Student: The target is a DUF123 domain-containing protein, or possibly one domain of it: MKGIYILVVNLQNDSKIRIGSMGIIPFRKGTYAYVGSAMGGLEARIRRHLRTRKKLHWHIDYLLKRAVVMKVLVKGTSSKSEECRTAGLLQSFGAAAVEDFGSSDCKCASHLFYFNSIPELQISNFTKHENPACMQ

The starting minibinder is: QSKSFYIVIDEDGKEYYYKVVVEVEKNEKGEKVRVLVLILEKNKSKPSPEVEKIAKMLAELRFPDEKFEKIIFKKQ

Computed backbone of the complex, before any changes:
Amino acid sequence: MKGIYILVVNLQNDSKIRIGSMGIIPFRKGTYAYVGSAMGGLEARIRRHLRTRKKLHWHIDYLLKRAVVMKVLVKGTSSKSEECRTAGLLQSFGAAAVEDFGSSDCKCASHLFYFNSIPELQISNFTKHENPACMQ
Amino acid sequence: QSKSFYIVIDEDGKEYYYKVVVEVEKNEKGEKVRVLVLILEKNKSKPSPEVEKIAKMLAELRFPDEKFEKIIFKKQ
């Protein structure tokens, strides 16, 4: 299966984390959602994200060393554009973007979002657009 | 504490919701063992083998330092 995924992660304490070339970034404790895609395969990509020993390559790799994964959402699609569309939906729900996180080569402001309130289970409801009447 | 882990898999517009819990059972020797349980919630349709494979993999990866006696699929 190829497509997009969301990692919902919790950071237990306020932290200053080195995020690759972005430098040291302050993160508030709480819940974050990360949007990614794996056109080469969701299983292999998510397995790589969740293993503890790996070469730090993506911005998300640095965060995942400090945060606990609470929920994983996966959606099969052949369209890589669904990644940025999904990131836009998260932002439209009022989640605060972590500027430039995971989005250096796309038009999205970010692929990582912070949620102000708990519980953050409402993030899964973004798939309610199973009947999208948007433009083709 | 009671921590819940959730997996949502969308395959062809059908969403499969799994609640993942760790339970403690006793084996045949009376020893306490840990069991990984995936509970399919809210869904009447039988998941495909690929959905179940992905759900199992994600559940196992969430608890990387834990050894489980077995993995059980349940339907709510």

Tutor: Every structure and binding outcome we discuss is computed rather than measured.

Student: Binder Glu15, on the second strand, hydrogen-bonds to target Thr127. Is Glu15 to Thr predicted to compromise binding?

Tutor: No, it roughly matches the starting design, which remains our template, the best so far. Threonine makes no lasting target contact, so that hydrogen bond seems dispensable here.

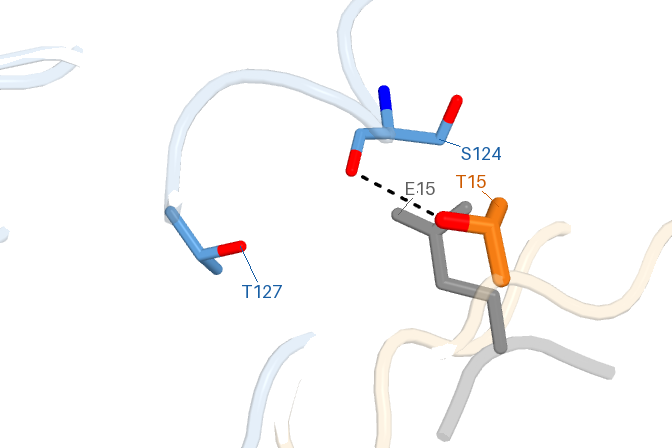
Glu15 to Thr near target Ser124 and Thr127, with the old side chain gray, the new one orange and target residues blue. These views use one predicted model apiece and draw its polar contacts as dashes; some don't hold up in repeat predictions, and the text doesn't count them.

Student: Leu58, on the binder's first helix, rests against target Ile46. Tell me whether the Leu58 to Glu variant gains or loses predicted affinity.

Tutor: It loses a great deal, and no reliable binding arrangement emerges. Burying a charge against a hydrophobic side chain is probably too costly.

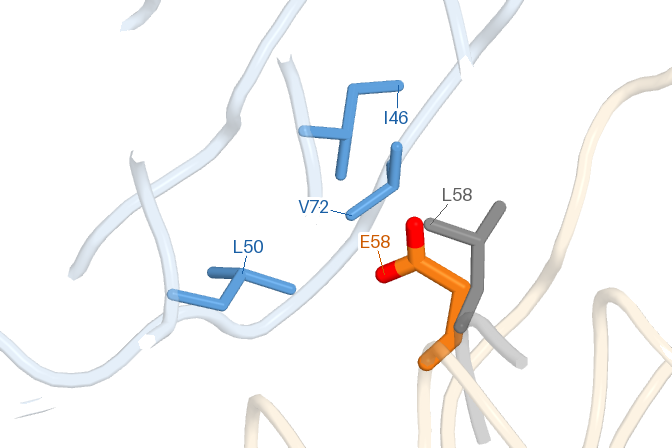
Leu58 to Glu, overlaid on the template's pose, with target Ile46, Leu50 and Val72.

Student: Lys53, on the same helix, has no consistent target contact. Is Lys53 to Tyr expected to enhance or reduce affinity?

Tutor: It is expected to reduce it sharply, leaving the binder's placement uncertain. The contacts don't explain this, though losing a positive charge near target Glu43 may matter.

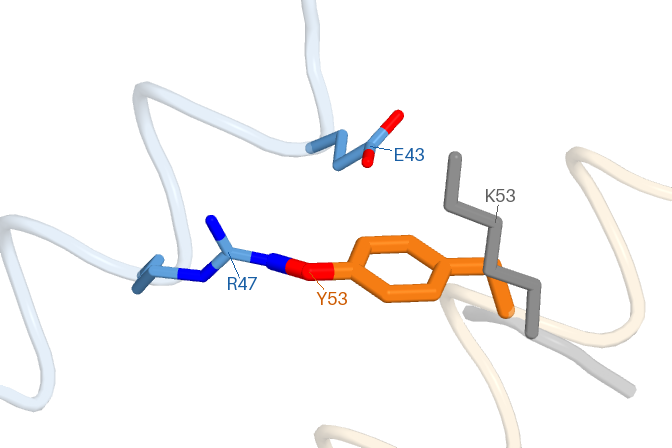
Lys53 to Tyr, with target Glu43 and Arg47.

Student: Tyr6, on the binder's first strand, forms backbone hydrogen bonds with target Met70 and Val72 and leans on Lys71. Would you expect Tyr6 to Leu to destabilise the complex?

Tutor: Yes, it is likely destabilised. Leucine keeps the contacts with target Lys71 and Val72, and binder Val8 now touches target Ile123, but the bond to Met70 disappears. The aromatic ring may help keep the strands paired.

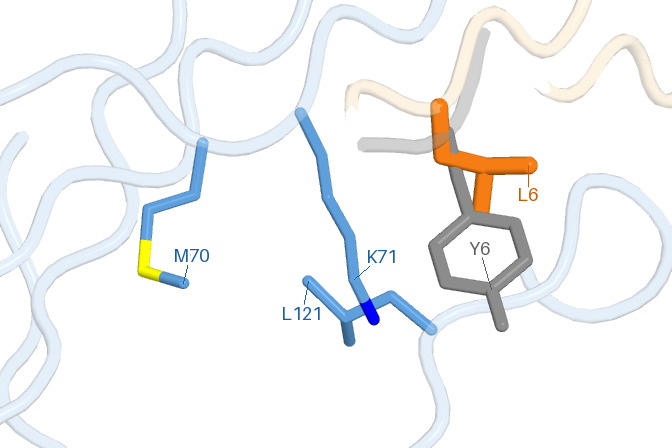
Tyr6 to Leu, with target Met70, Lys71 and Leu121.

Student: Further along, binder Asp10 bonds through its backbone to target Val74 and Gly76 and touches Lys75. Does Asp10 to Gly compromise binding?

Tutor: Yes, severely in the prediction, which finds no dependable pose. Glycine can make the same backbone bonds, so perhaps the aspartate side chain helps hold this end of the strand in shape.

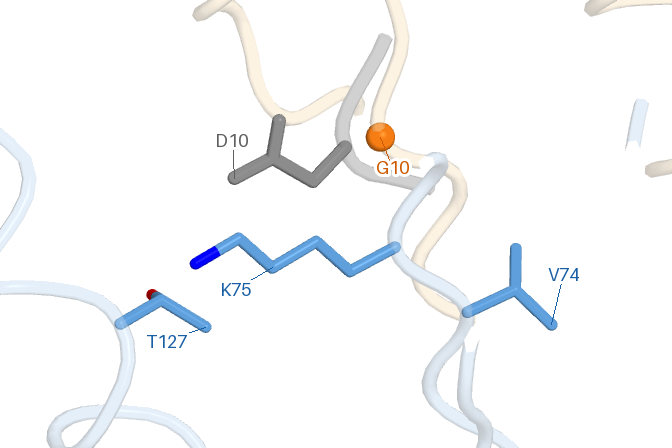
Asp10 to Gly, overlaid on the template's pose, with target Val74, Lys75 and Thr127.

Student: Phe5, on that binder strand, lies across target Val69, Met70, Lys71 and Val72. Does the Phe5 to Ile variant gain or lose affinity?

Tutor: It loses predicted affinity. Isoleucine reaches only target Met70. It is still hydrophobic, but apparently cannot cover the surface that the broad ring does.

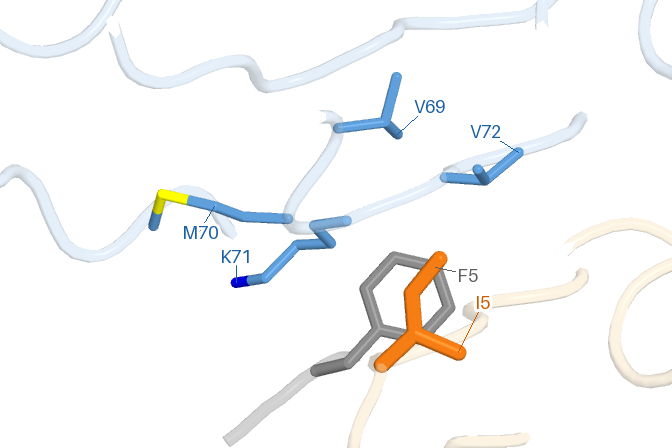
Phe5 to Ile, with target Val69, Met70, Lys71 and Val72.

Student: Back to binder Leu58, against target Ile46. Is Leu58 to Asp expected to enhance or reduce affinity?

Tutor: It is expected to reduce it greatly, again without a credible pose. Both acidic substitutions fare badly, suggesting that this spot needs a nonpolar side chain.

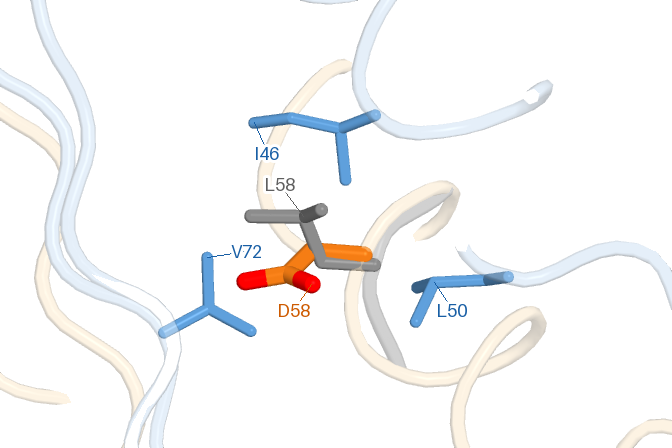
Leu58 to Asp, overlaid on the template's pose, with target Ile46, Leu50 and Val72.

Student: Val8, on the binder's first strand, pairs with the backbone of target Val72 and Val74 and touches Leu73. Would you expect Val8 to Glu to destabilise the complex?

Tutor: No, it is likely stabilised considerably, and this variant becomes the template. Glutamate keeps the backbone pairing, forms a salt bridge with target Lys71, hydrogen-bonds to the backbone of Ile123 and nestles against both residues. Binder Asp10, Tyr17 and Glu50 also gain contacts with target Thr127, Ile123 and Met1, respectively. Unlike at position 58, the charge finds partners, which probably tie the strand to a neighbouring target helix.

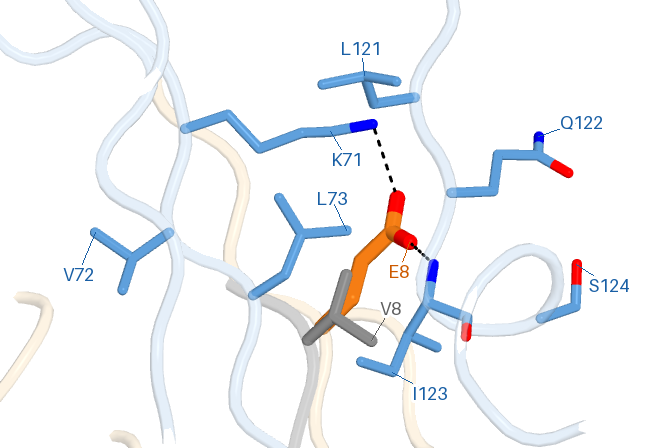
Val8 to Glu, with target Lys71, Val72, Leu73 and Leu121 through Ser124.

Student: Tyr17, on the binder's second strand, now sits against target Ile123. Does Tyr17 to Trp compromise binding?

Tutor: Yes, the predicted loss is large, and no pose can be trusted. The bigger ring system may not fit beside that target helix.

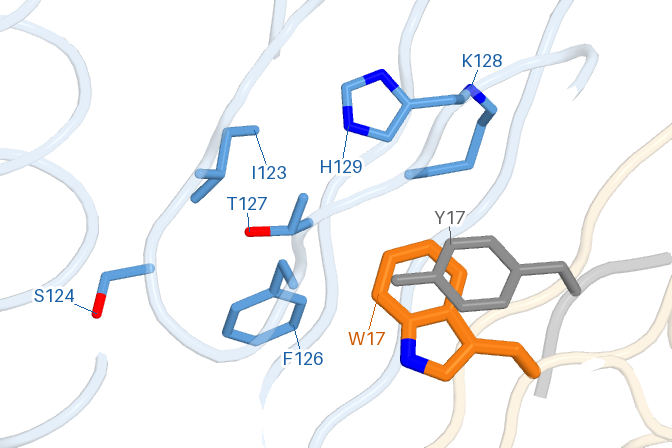
Tyr17 to Trp, with target Ile123, Ser124 and Phe126 through His129.

Student: In this template, binder Lys53 forms a salt bridge with target Glu43. Tell me whether Lys53 to Arg gains or loses affinity.

Tutor: It is predicted to lose affinity, although the salt bridge survives. Binder Glu8 picks up target Gln122, while binder Leu61 loses a contact with target Ile46. The cause is unclear, but positive charge alone seems insufficient.

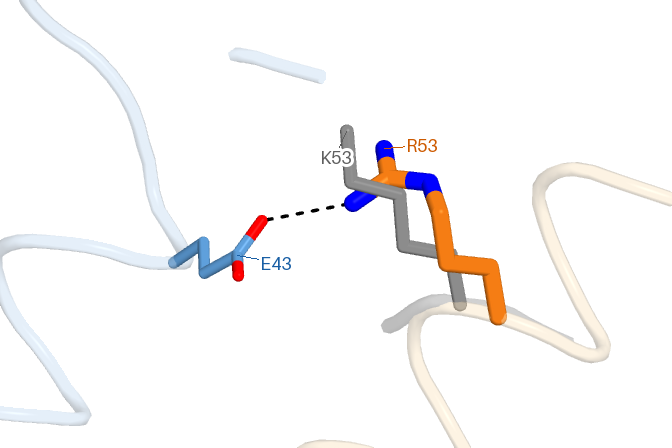
Lys53 to Arg, with target Glu43.

Student: Binder Glu8 links target Lys71 and Ile123. Is Glu8 to Thr expected to enhance or reduce affinity?

Tutor: It is expected to reduce it substantially. Threonine keeps the backbone pairing and touches target Leu73, as valine does, but the pose shifts. Binder Asp10 and Glu15 let go of target Thr127, and binder Tyr17 of Ile123. A short, neutral side chain presumably cannot replace glutamate's reach and charge.

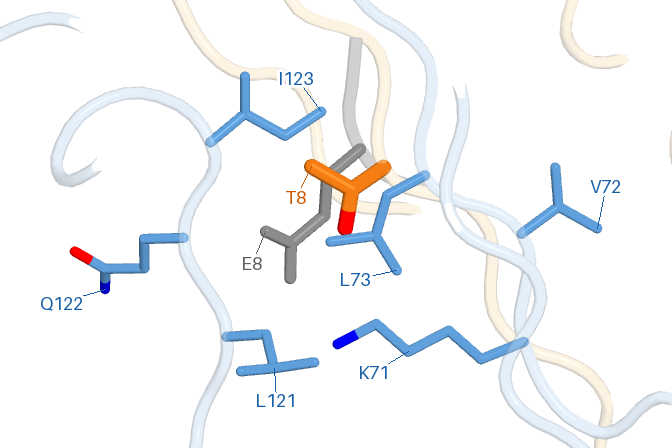
Glu8 to Thr, with target Lys71, Val72, Leu73 and Leu121 through Ile123.

Student: Returning to binder Tyr17, beside target Ile123, would you expect Tyr17 to Phe to destabilise the complex?

Tutor: Yes, it likely does. The ring contacts target Gln122 instead, as does binder Glu8, and binder Asp10 loses target Thr127. Tyrosine's hydroxyl, which tryptophan also lacks, may help position the ring.

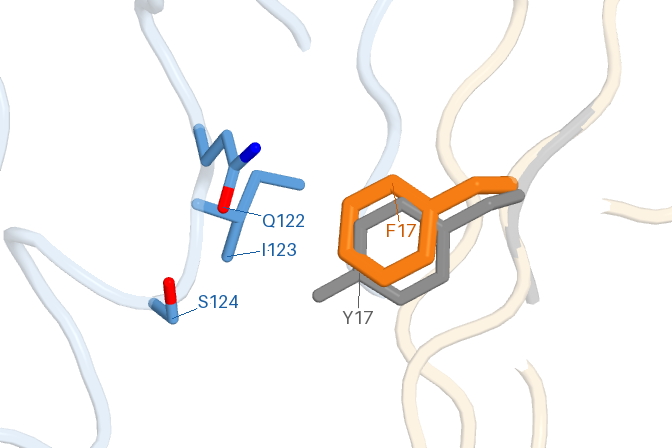
Tyr17 to Phe, with target Gln122, Ile123 and Ser124.

Student: Binder Asp10 still pairs with target Val74 and Gly76 and now touches Thr127. Does Asp10 to Thr compromise binding?

Tutor: Yes, heavily in the model, with no convincing placement. Threonine generally suits strands, so flexibility cannot account for both substitutions here. Aspartate's shape or charge, near target Lys75, may be what counts.

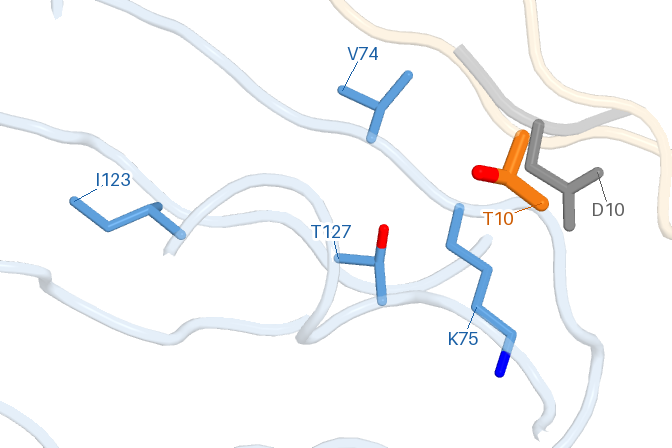
Asp10 to Thr, with target Val74, Lys75, Ile123 and Thr127.

Student: Ile54, on the binder's first helix, touches target Met1. Does Ile54 to Val gain or lose affinity?

Tutor: Neither; predicted affinity is about the same, so the template stays. Valine still meets target Met1, and binder Glu8 adds a contact with target Gln122. Isoleucine's extra carbon appears to contribute little.

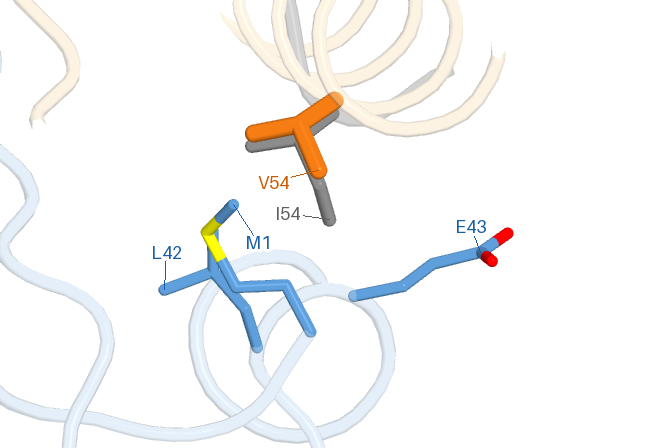
Ile54 to Val, with target Met1, Leu42 and Glu43.

Student: What about Glu8 to Tyr, at the binder position bridging target Lys71 and Ile123? Is it expected to enhance or reduce affinity?

Tutor: It is expected to reduce it steeply. Tyrosine retains the backbone pairing and touches target Leu73, but lacks the salt bridge and the bond to Ile123. Binder Glu15 and Leu61 also lose contacts with target Ile123 and Ile46, respectively. Length and polarity seem no substitute for the carboxylate.

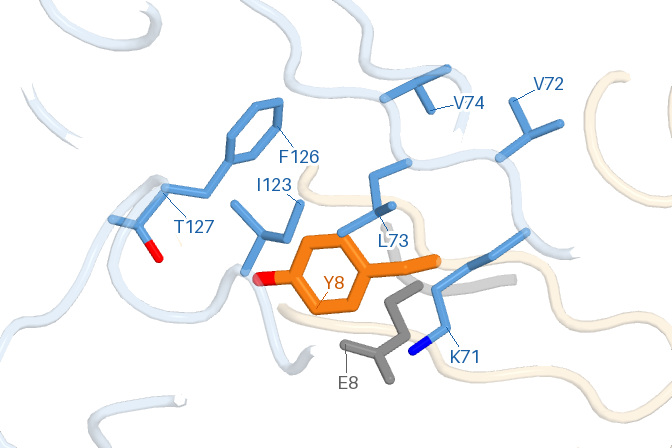
Glu8 to Tyr, with target Lys71 through Val74, Ile123, Phe126 and Thr127.

Student: Gln1, at the binder's tip, only grazes target Gln12. Would you expect Gln1 to Leu to destabilise the complex?

Tutor: Yes, the predicted destabilisation is large. Leucine makes no persistent target contact, and binder Tyr17 parts from target Ile123. These contacts don't explain so large an effect.

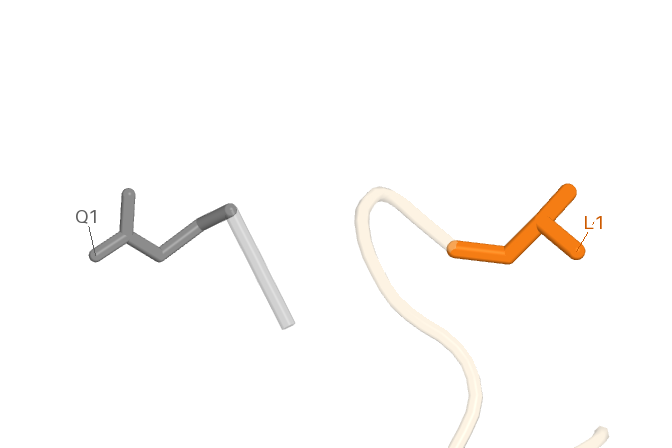
Gln1 to Leu, with the template overlaid on the variant's pose and no target residue near enough to draw.

Student: Leu61, on the binder's first helix, presses against target Ile46, Arg47 and Leu50. Does Leu61 to Ala compromise binding?

Tutor: No, it is a predicted improvement and becomes the template. Alanine still touches target Arg47 and Leu50. Binder Leu58 loses a contact with target Val72, while binder Glu50 stops packing against target Met1 and approaches the like-charged Glu43. None of that obviously helps, but a smaller side chain might let the helices settle together more comfortably.

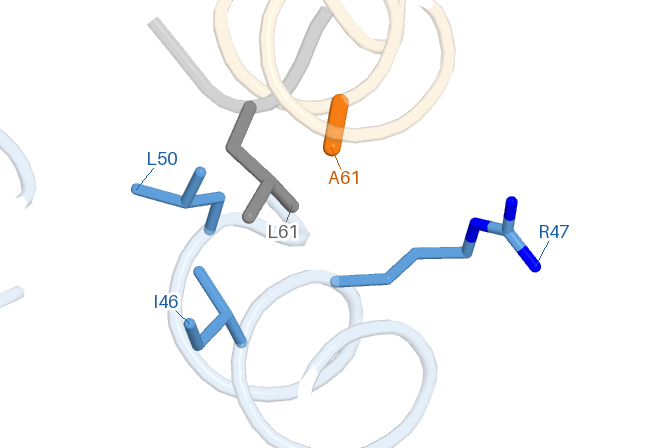
Leu61 to Ala, with target Ile46, Arg47 and Leu50.

Student: Which design is best overall?

Tutor: The one carrying Val8 to Glu and Leu61 to Ala. It is predicted to bind far better than the start, with a confidently modelled interface: QSKSFYIEIDEDGKEYYYKVVVEVEKNEKGEKVRVLVLILEKNKSKPSPEVEKIAKMLAEARFPDEKFEKIIFKKQ

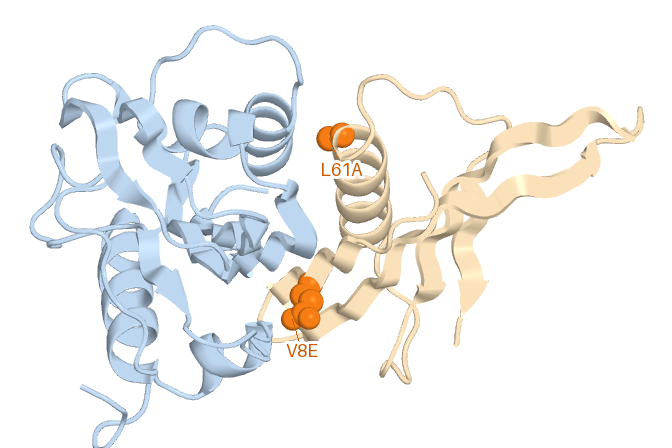
The final complex, with the target pale blue, the binder pale orange and the side chains that differ from the start as orange spheres.

Student: So what does this target want from a binder?

Tutor: The predictions favor a strand whose backbone pairs with target Met70, Val72, Val74 and Gly76. Along it, they favor aromatic rings at binder positions 5 and 6, aspartate at 10 and, above all, glutamate at 8 to link target Lys71 and Ile123. On the neighbouring binder strand, tyrosine suits position 17, while 15 tolerates threonine in the starting design.

On the binder's helix, they favor leucine at 58 against target Ile46, a small alanine at 61 against target Arg47 and Leu50, and lysine at 53. Either isoleucine or valine serves at 54.

They argue against acids at binder position 58, aliphatic replacements for the rings at 5 and 6, and even similar-looking substitutions at 17 and 53. Leucine at position 1 is also disfavored, for reasons the structures leave open.